A phenylalanine presents its aromatic ring from a helix of the target, a DUF4258 domain-containing protein, alongside leucine, alanine, histidine, lysine and arginine side chains. A 78-residue minibinder is modelled against this site. All structures and outcomes described here are computed predictions, and none comes from an experiment.

Target sequence: MKEISKPIRLSAHAKLRAFLRGASEEEIIETIKTAKRQKAQLNKLECQKDFVFNQVWNNKFYKTKQVKSVFIEEEKEIVVVTVYVYYF

Starting binder sequence: QELEEEKEALLDFAVAQLDLALRLIRENPEKATPALVAAFTNSLRRFFLQVTEAEVLDPKGKADFERDARAFKKRITQ

Modelled complex:
């Protein structure tokens, strides 16, 4: 049993990056809830998860979409600062 | 700094426009053609880059995005 008890909020920057790079908020939240956390720069945390994709993105076919969330964990919430998305 | 506050306000504006666009697409899927969605997406991308990478904000950038967002809204709702 592992469940996140804190709400997860996307900053404006993260929302825009997610949209432009093709990650849904659901995928971002799932990545944070289920993937192993690692330290990132400037006291941030990051985690990443691979999703089965099997679709075309920007006129090329990809099997996998990897979502990497960069976030800050505060006492009462998790704030997503930015999102990276990789296709392969 | 006043520049960073202006950028934050512009990003908040962009999020509001994106949220509206996504709702309109959901409500009008038959009118949300790939070309129409791409036009909005490209305008949003251009605006986002102008705001995040700018050392000096150009008011023309917001005006251009507002015009494109209005055009998107008009086309998708007729």
């Amino acid at each position: 049993m592992k469940e996140i008890s804190k709400p997860i909020r996307l900053s404006a920057h993260a929302k825009l990056r997610a949209f432009l790079r093709g990650a849904s908020e659901e995928e971002i939240i799932e990545t944070i809830k289920t993937a192993k956390r690692q330290k990132a720069q400037l006291n941030k945390l990051e985690c990443q998860k691979d999703f089965v994709f099997n679709q075309v993105w920007n006129n090329k076919f990809y099997k996998t979409k990897q979502v990497k969330s960069v976030f800050i964990e505060e006492e009462k919430e998790i704030v997503v600062v930015t999102v990276y998305v990789y296709y392969f | 700094q006043e520049l960073e506050e202006e950028k934050e306000a512009l990003l908040d504006f962009a999020v509001a426009q994106l949220d509206l666009a996504l709702r309109l697409i959901r409500e009008n899927p038959e009118k949300a053609t790939p070309a129409l969605v791409a036009a909005f997406t490209n305008s949003l991308r251009r605006f986002f880059l102008q705001v995040t990478e700018a050392e000096v904000l150009d008011p023309k950038g917001k005006a251009d995005f507002e015009r494109d967002a209005r055009a998107f809204k008009k086309r998708i709702t007729q």

That phenylalanine, target Phe19, meets binder Leu18 and Leu22 from helix 1 and Thr41 and Leu44 from helix 2. Target Leu16 lies against binder Leu11, Ala14, Val15, Leu44 and Phe48. Each candidate carries one swap in the binder and is compared with the parent, meaning the best design up to that point.

## Candidate 1: p.Leu11Ile

The predicted change in binding for p.Leu11Ile is a large decrease. In the parent, Leu11 on helix 1 rests against target His13 and Leu16, whereas the isoleucine variant cannot be placed reliably on the target. The two residues are equal in size, so the cause is probably shape: isoleucine branches closer to the backbone.

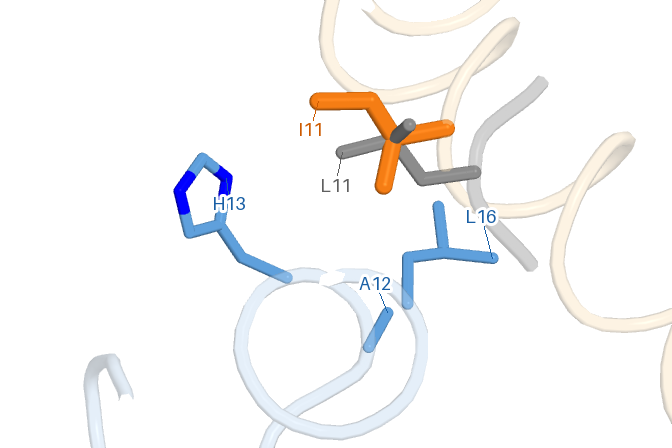
The p.Leu11Ile swap, with the old side chain in gray, the new one in orange and target Ala12, His13 and Leu16 in blue. Throughout, dashed lines are the polar contacts of just the one model drawn; a bond that most other predictions lack is treated as absent in the text.

## Candidate 2: p.Phe48Trp

On this prediction, p.Phe48Trp would make binding much weaker. Phe48 on helix 2 nestles among target His13, Leu16, Arg17 and Leu20. With tryptophan there, no dependable bound arrangement emerges. The side chain is still aromatic, which suggests that the larger ring system is a poor fit for the space.

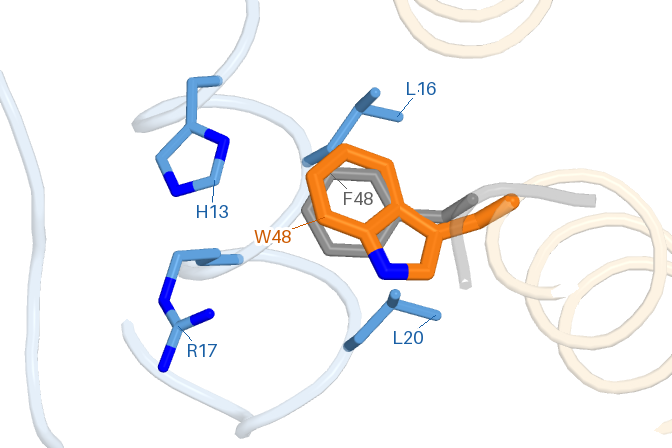
The p.Phe48Trp swap beside target His13, Leu16, Arg17 and Leu20.

## Candidate 3: p.Phe48Ser

Modelled binding with p.Phe48Ser worsens sharply. The ring that spans target His13, Leu16, Arg17 and Leu20 gives way to a small polar group, and the binder's position becomes uncertain. Serine presumably cannot cover the nonpolar surface that phenylalanine buries.

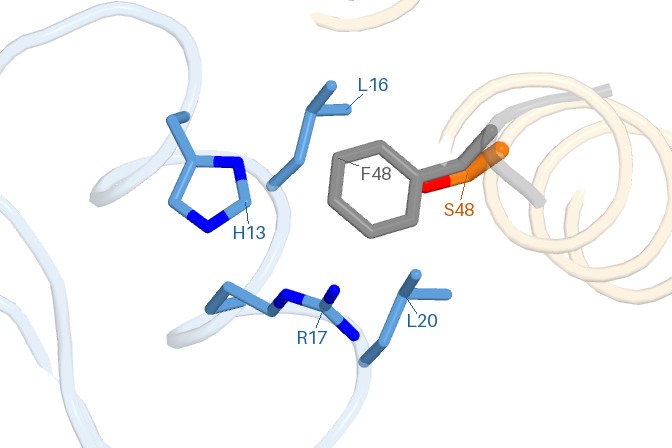
The p.Phe48Ser swap with target His13, Leu16, Arg17 and Leu20.

## Candidate 4: p.Phe48Arg

For the binder carrying p.Phe48Arg, predicted association with the target is strongly disfavored relative to the parent. The complex is too uncertain for new contacts to be assigned. Arginine would bring a positive charge to where the ring meets target Leu16, Leu20 and the likewise positive Arg17, a plausible mismatch.

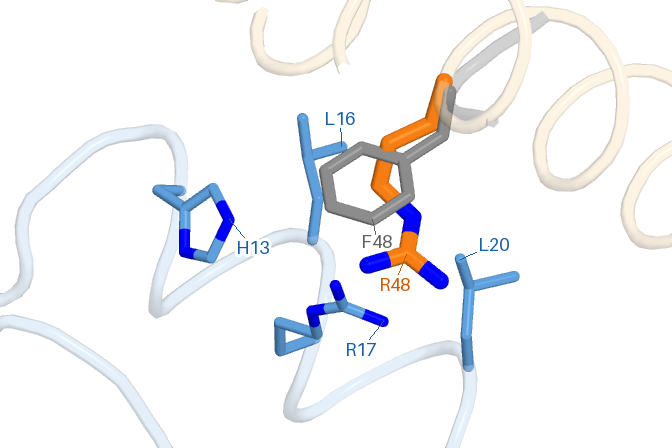
The p.Phe48Arg variant laid onto the parent's pose, with target His13, Leu16, Arg17 and Leu20.

## Candidate 5: p.Glu2Ser

As a result of p.Glu2Ser, predicted affinity toward the target is gained. Position 2 lies in a loop at the binder's amino terminus, where neither glutamate nor serine keeps a lasting contact with the target. The swap removes a negative charge, but the contacts do not explain the gain. This candidate becomes the parent, and Ser2 is carried forward.

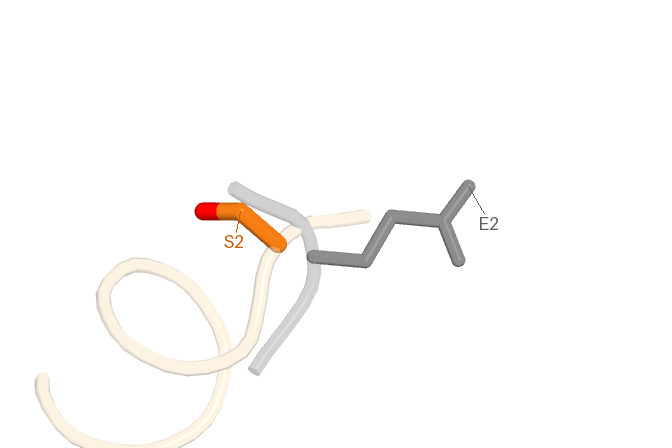
The p.Glu2Ser swap, with no target residue near enough to be drawn.

## Candidate 6: p.Phe48Glu

The computed effect of p.Phe48Glu on binding is a decrease. Glutamate keeps the contacts with target Leu16, Arg17 and Leu20 and forms a salt bridge with Arg17. However, it does not reach target His13, and binder Thr41 separates from target Phe19. The charge pair apparently falls short of repaying the loss of the ring.

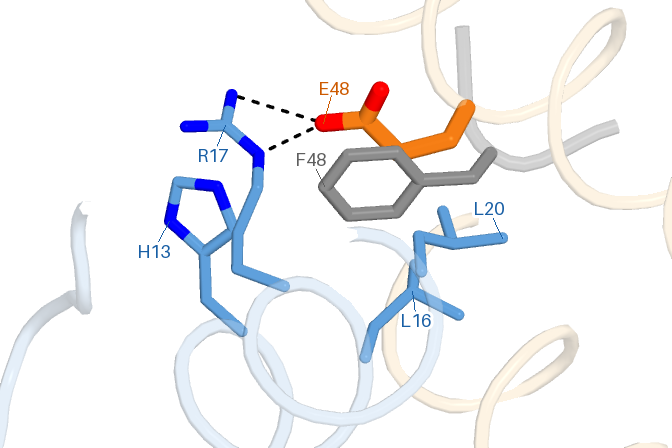
The p.Phe48Glu swap among target His13, Leu16, Arg17 and Leu20.

## Candidate 7: p.Arg45Pro

According to the prediction, p.Arg45Pro would weaken binding greatly. Arg45 on helix 2 lies against target Leu20 in the parent, but the proline variant has no well-defined position on the target. Proline lacks the backbone amide hydrogen used in helical hydrogen bonding, so it may distort the segment that also carries binder Leu44 and Phe48.

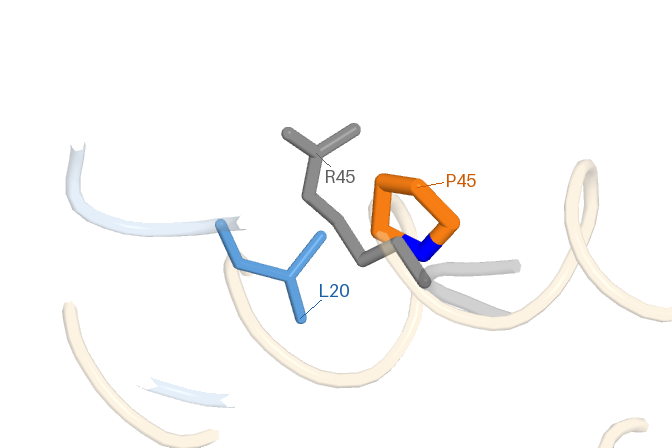
The p.Arg45Pro swap beside target Leu20.

## Candidate 8: p.Arg45Val

Binding with p.Arg45Val is expected to worsen severely. No trustworthy complex is obtained, leaving the fate of the contact with target Leu20 unknown. Valine is much shorter than arginine and, being branched at the beta carbon, less suited to a helix. Either property could contribute.

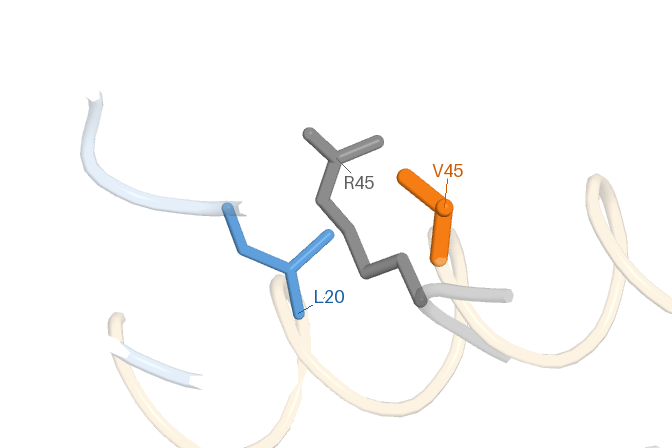
The p.Arg45Val swap with target Leu20.

## Candidate 9: p.Phe48Thr

With p.Phe48Thr, modelled association is far less favorable than for the parent. Threonine touches target Leu16 but gives up His13, Arg17 and Leu20. Elsewhere, binder Leu11 loses target His13, while binder Leu22 settles against target Phe19. The small side chain seems to leave too much of the target helix uncovered for that added contact to compensate.

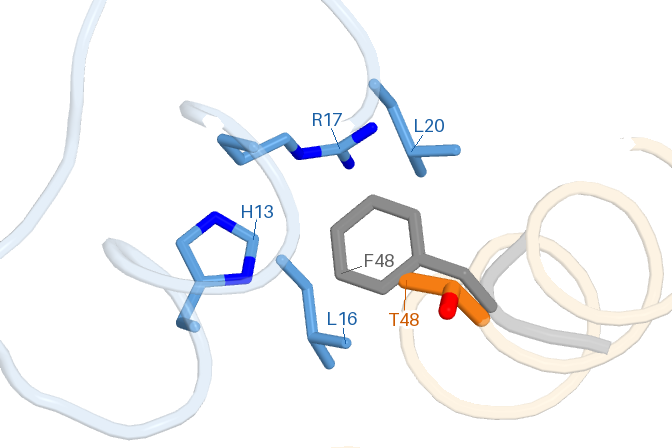
The p.Phe48Thr swap beside target His13, Leu16, Arg17 and Leu20.

## Candidate 10: p.Arg45Met

As a result of p.Arg45Met, much predicted affinity is lost. Methionine lies against target Leu20 as arginine does, and binder Leu22 gains contact with target Phe19, so the contacts do not account for the loss. Reaching Leu20 with a long nonpolar chain appears insufficient to replace arginine.

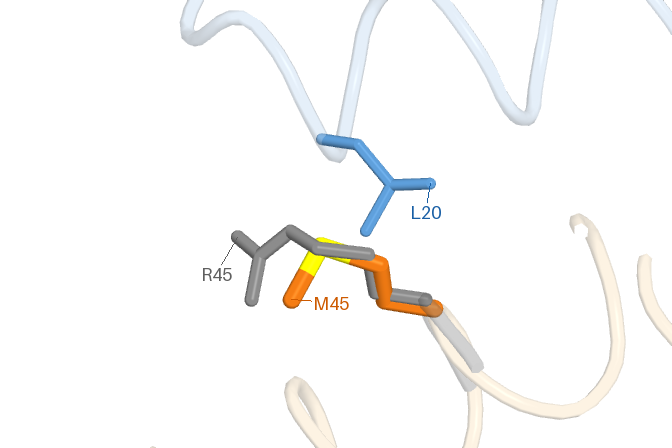
The p.Arg45Met swap next to target Leu20.

## Candidate 11: p.Leu22Phe

The predicted change in binding for p.Leu22Phe is a decrease. In the current parent, Leu22 on helix 1 only grazes target Phe19, whereas phenylalanine makes full contact with it. Pairing aromatic rings might be expected to help, and the contacts alone do not show why it fails to. The extra bulk may carry a cost of its own.

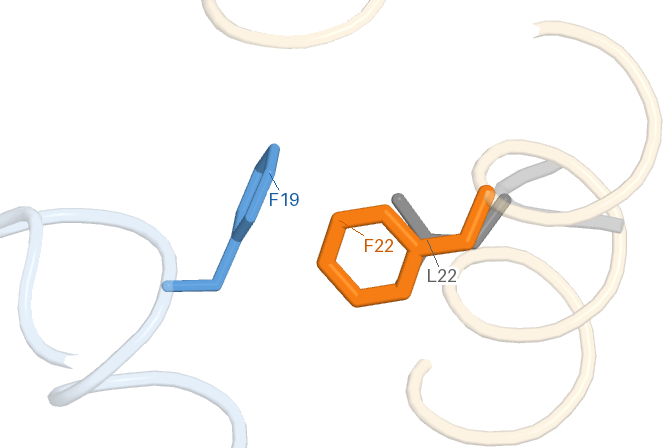
The p.Leu22Phe swap beside target Phe19.

## Candidate 12: p.Leu18Phe

On this prediction, p.Leu18Phe would make binding far weaker. Leu18 on helix 1 sits against target Phe19 in the parent, and with a ring in its place the binder's orientation is unresolved. The space beside Phe19 probably suits the outline of leucine better than that of a broad, rigid ring.

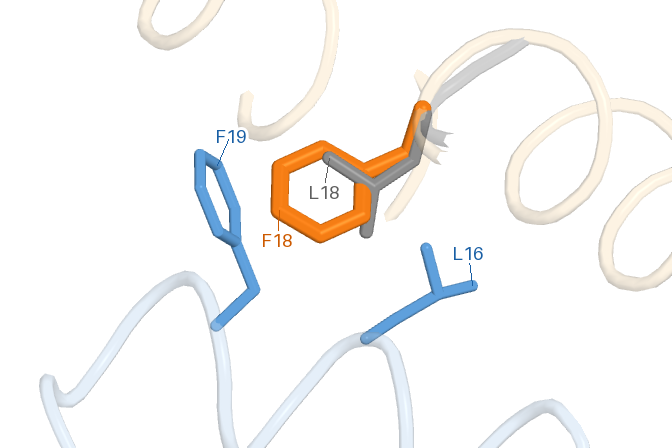
The p.Leu18Phe variant laid onto the parent's pose, with target Leu16 and Phe19.

## Candidate 13: p.Leu18Ile

Computed binding with p.Leu18Ile worsens drastically. Where leucine meets target Phe19, isoleucine yields no credible bound geometry, although size and nonpolar character are preserved. As at binder position 11, this points to a need for leucine's particular shape, or perhaps its greater preference for a helix.

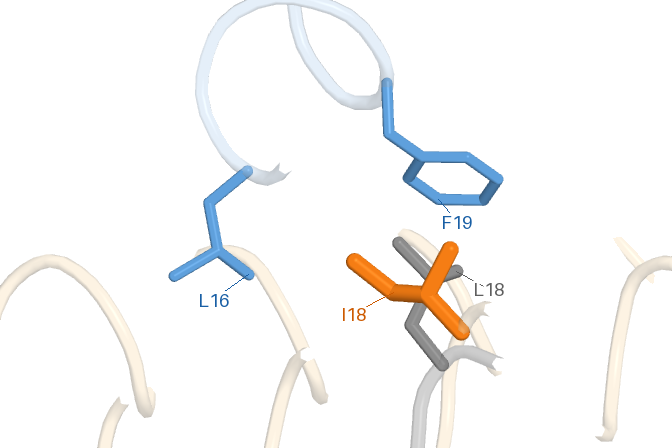
The p.Leu18Ile swap with target Leu16 and Phe19.

## Candidate 14: p.Arg45Trp

For the binder carrying p.Arg45Trp, predicted association is disfavored relative to the parent. Tryptophan maintains the contact with target Leu20, but binder Thr41 no longer meets target Phe19. The setback is smaller than with proline, valine or methionine, possibly because the broad ring replaces more of arginine's surface.

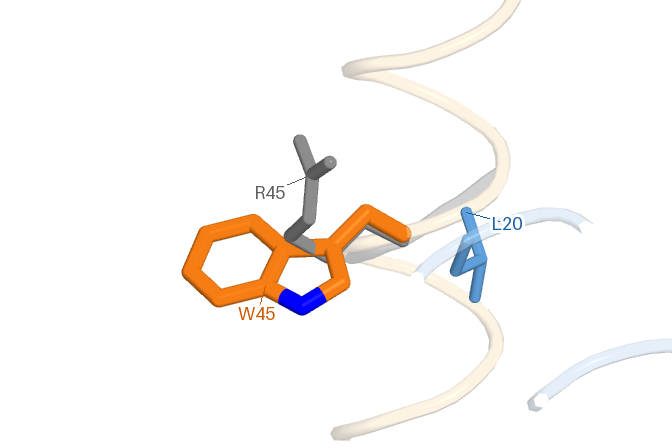
The p.Arg45Trp swap beside target Leu20.

## Candidate 15: p.Phe48Trp

When p.Phe48Trp is made in the parent containing Ser2, a large amount of predicted affinity is lost. The phenylalanine's fit against target His13, Leu16, Arg17 and Leu20 again gives way to an ill-defined complex. The change at the amino terminus evidently does nothing to accommodate the larger ring.

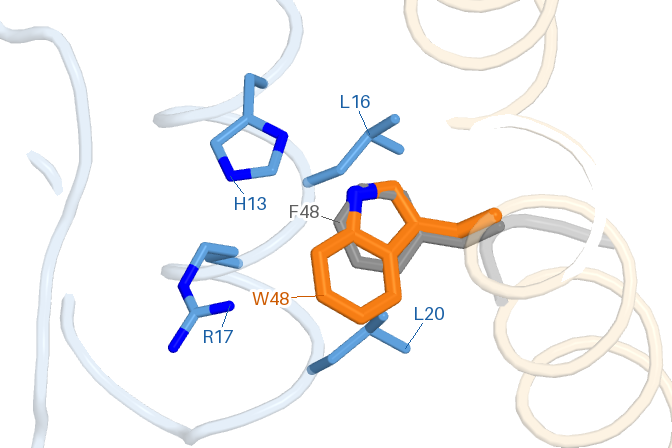
The p.Phe48Trp swap among target His13, Leu16, Arg17 and Leu20.

## Candidate 16: p.Asp12Gln

The computed effect of p.Asp12Gln on binding is an increase. Binder Asp12 on helix 1 scarcely reaches target Ala12, whereas glutamine rests against it. A longer, uncharged side chain probably makes a better neighbor for the alanine methyl group, and glutamine also favors helices more than aspartate does. This candidate becomes the parent, carrying both Ser2 and Gln12.

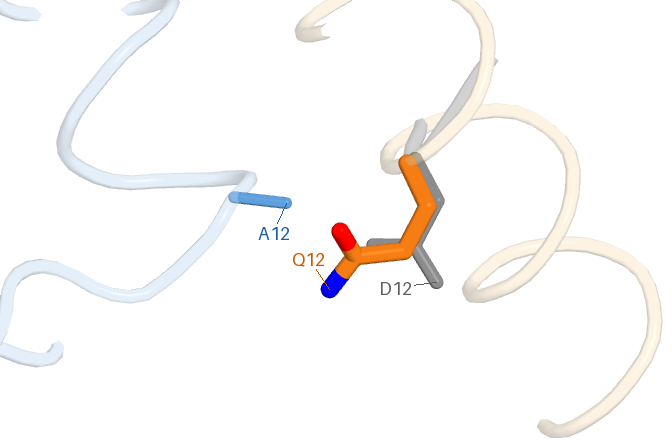
The p.Asp12Gln swap beside target Ala12.

## Candidate 17: p.Phe48Lys

By this prediction, p.Phe48Lys would leave binding much weaker. The ring's contacts with target His13, Leu16, Arg17 and Leu20 have no assignable counterpart, because the variant lacks a reliable placement. As with arginine, a flexible, positively charged chain seems ill suited to a patch of leucines next to target Arg17.

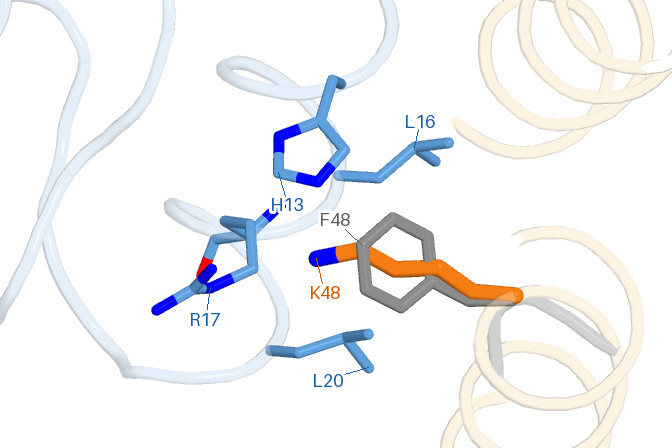
The p.Phe48Lys variant laid onto the parent's pose, with target His13, Leu16, Arg17 and Leu20.

## Candidate 18: p.Arg45Ile

Modelled binding with p.Arg45Ile worsens greatly. Isoleucine still touches target Leu20, but binder Thr41 loses target Phe19 and binder Leu44 loses target Leu20. This suggests that the swap disturbs how helix 2 sits on the target, even though the local contact survives.

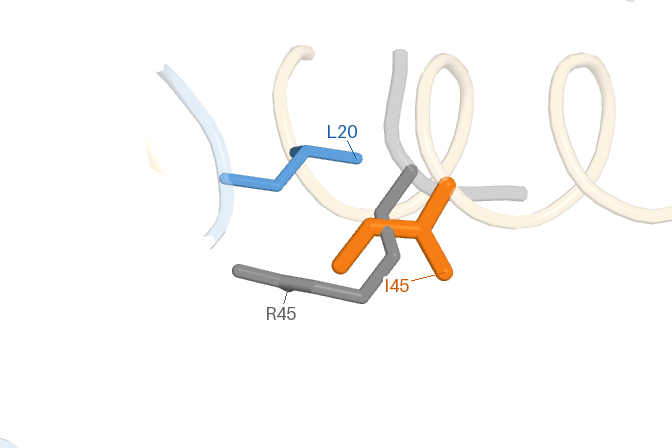
The p.Arg45Ile swap next to target Leu20.

## The resulting design

The best design overall is candidate 16, which combines p.Glu2Ser and p.Asp12Gln. It is predicted to bind far better than the starting design, and its interface is modelled with confidence.

Final binder sequence: QSLEEEKEALLQFAVAQLDLALRLIRENPEKATPALVAAFTNSLRRFFLQVTEAEVLDPKGKADFERDARAFKKRITQ

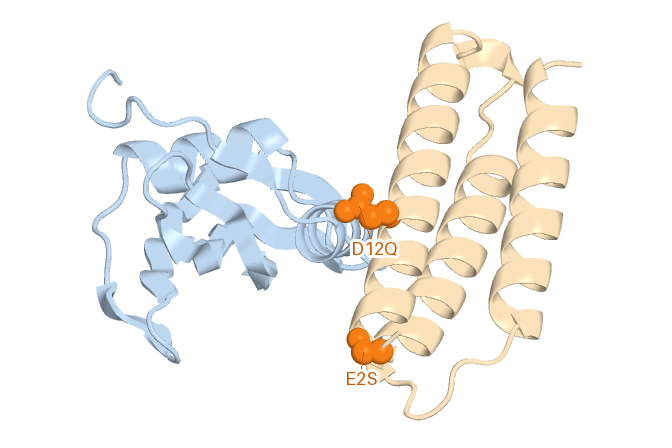
The whole final complex, with the target in pale blue, the binder in pale orange and the side chains from p.Glu2Ser and p.Asp12Gln as orange spheres.

The predictions favor a binder whose two interface helices lay closely fitted, mostly nonpolar side chains along the target helix. On helix 1, Leu11 covers target His13 and Leu16, and Leu18 meets target Phe19. Leucine is preferred to isoleucine at both positions. Glutamine is favored over aspartate at binder position 12, where it reaches target Ala12. Binder Ala14 touches target Leu16, and binder Val15 spans target Ala12, Lys15 and Leu16, although no candidate tests alternatives to either.

On helix 2, the predictions favor phenylalanine at position 48, where a flat, nonpolar ring of moderate size lies among target His13, Leu16, Arg17 and Leu20. At position 45, arginine outperforms every replacement tried, for reasons that its contact with target Leu20 does not fully explain. Binder Thr41 meets target Phe19, and binder Leu44 bridges target Leu16, Phe19 and Leu20, with neither position varied. Away from the interface, serine is preferred to glutamate at position 2.

The predictions argue against small, charged or bulkier residues at binder position 48, proline or nonpolar substitutes at 45, and phenylalanine at 18 or 22. An added salt bridge or aromatic contact does not by itself improve predicted binding. The favored design keeps the existing nonpolar fit intact and extends it toward target Ala12.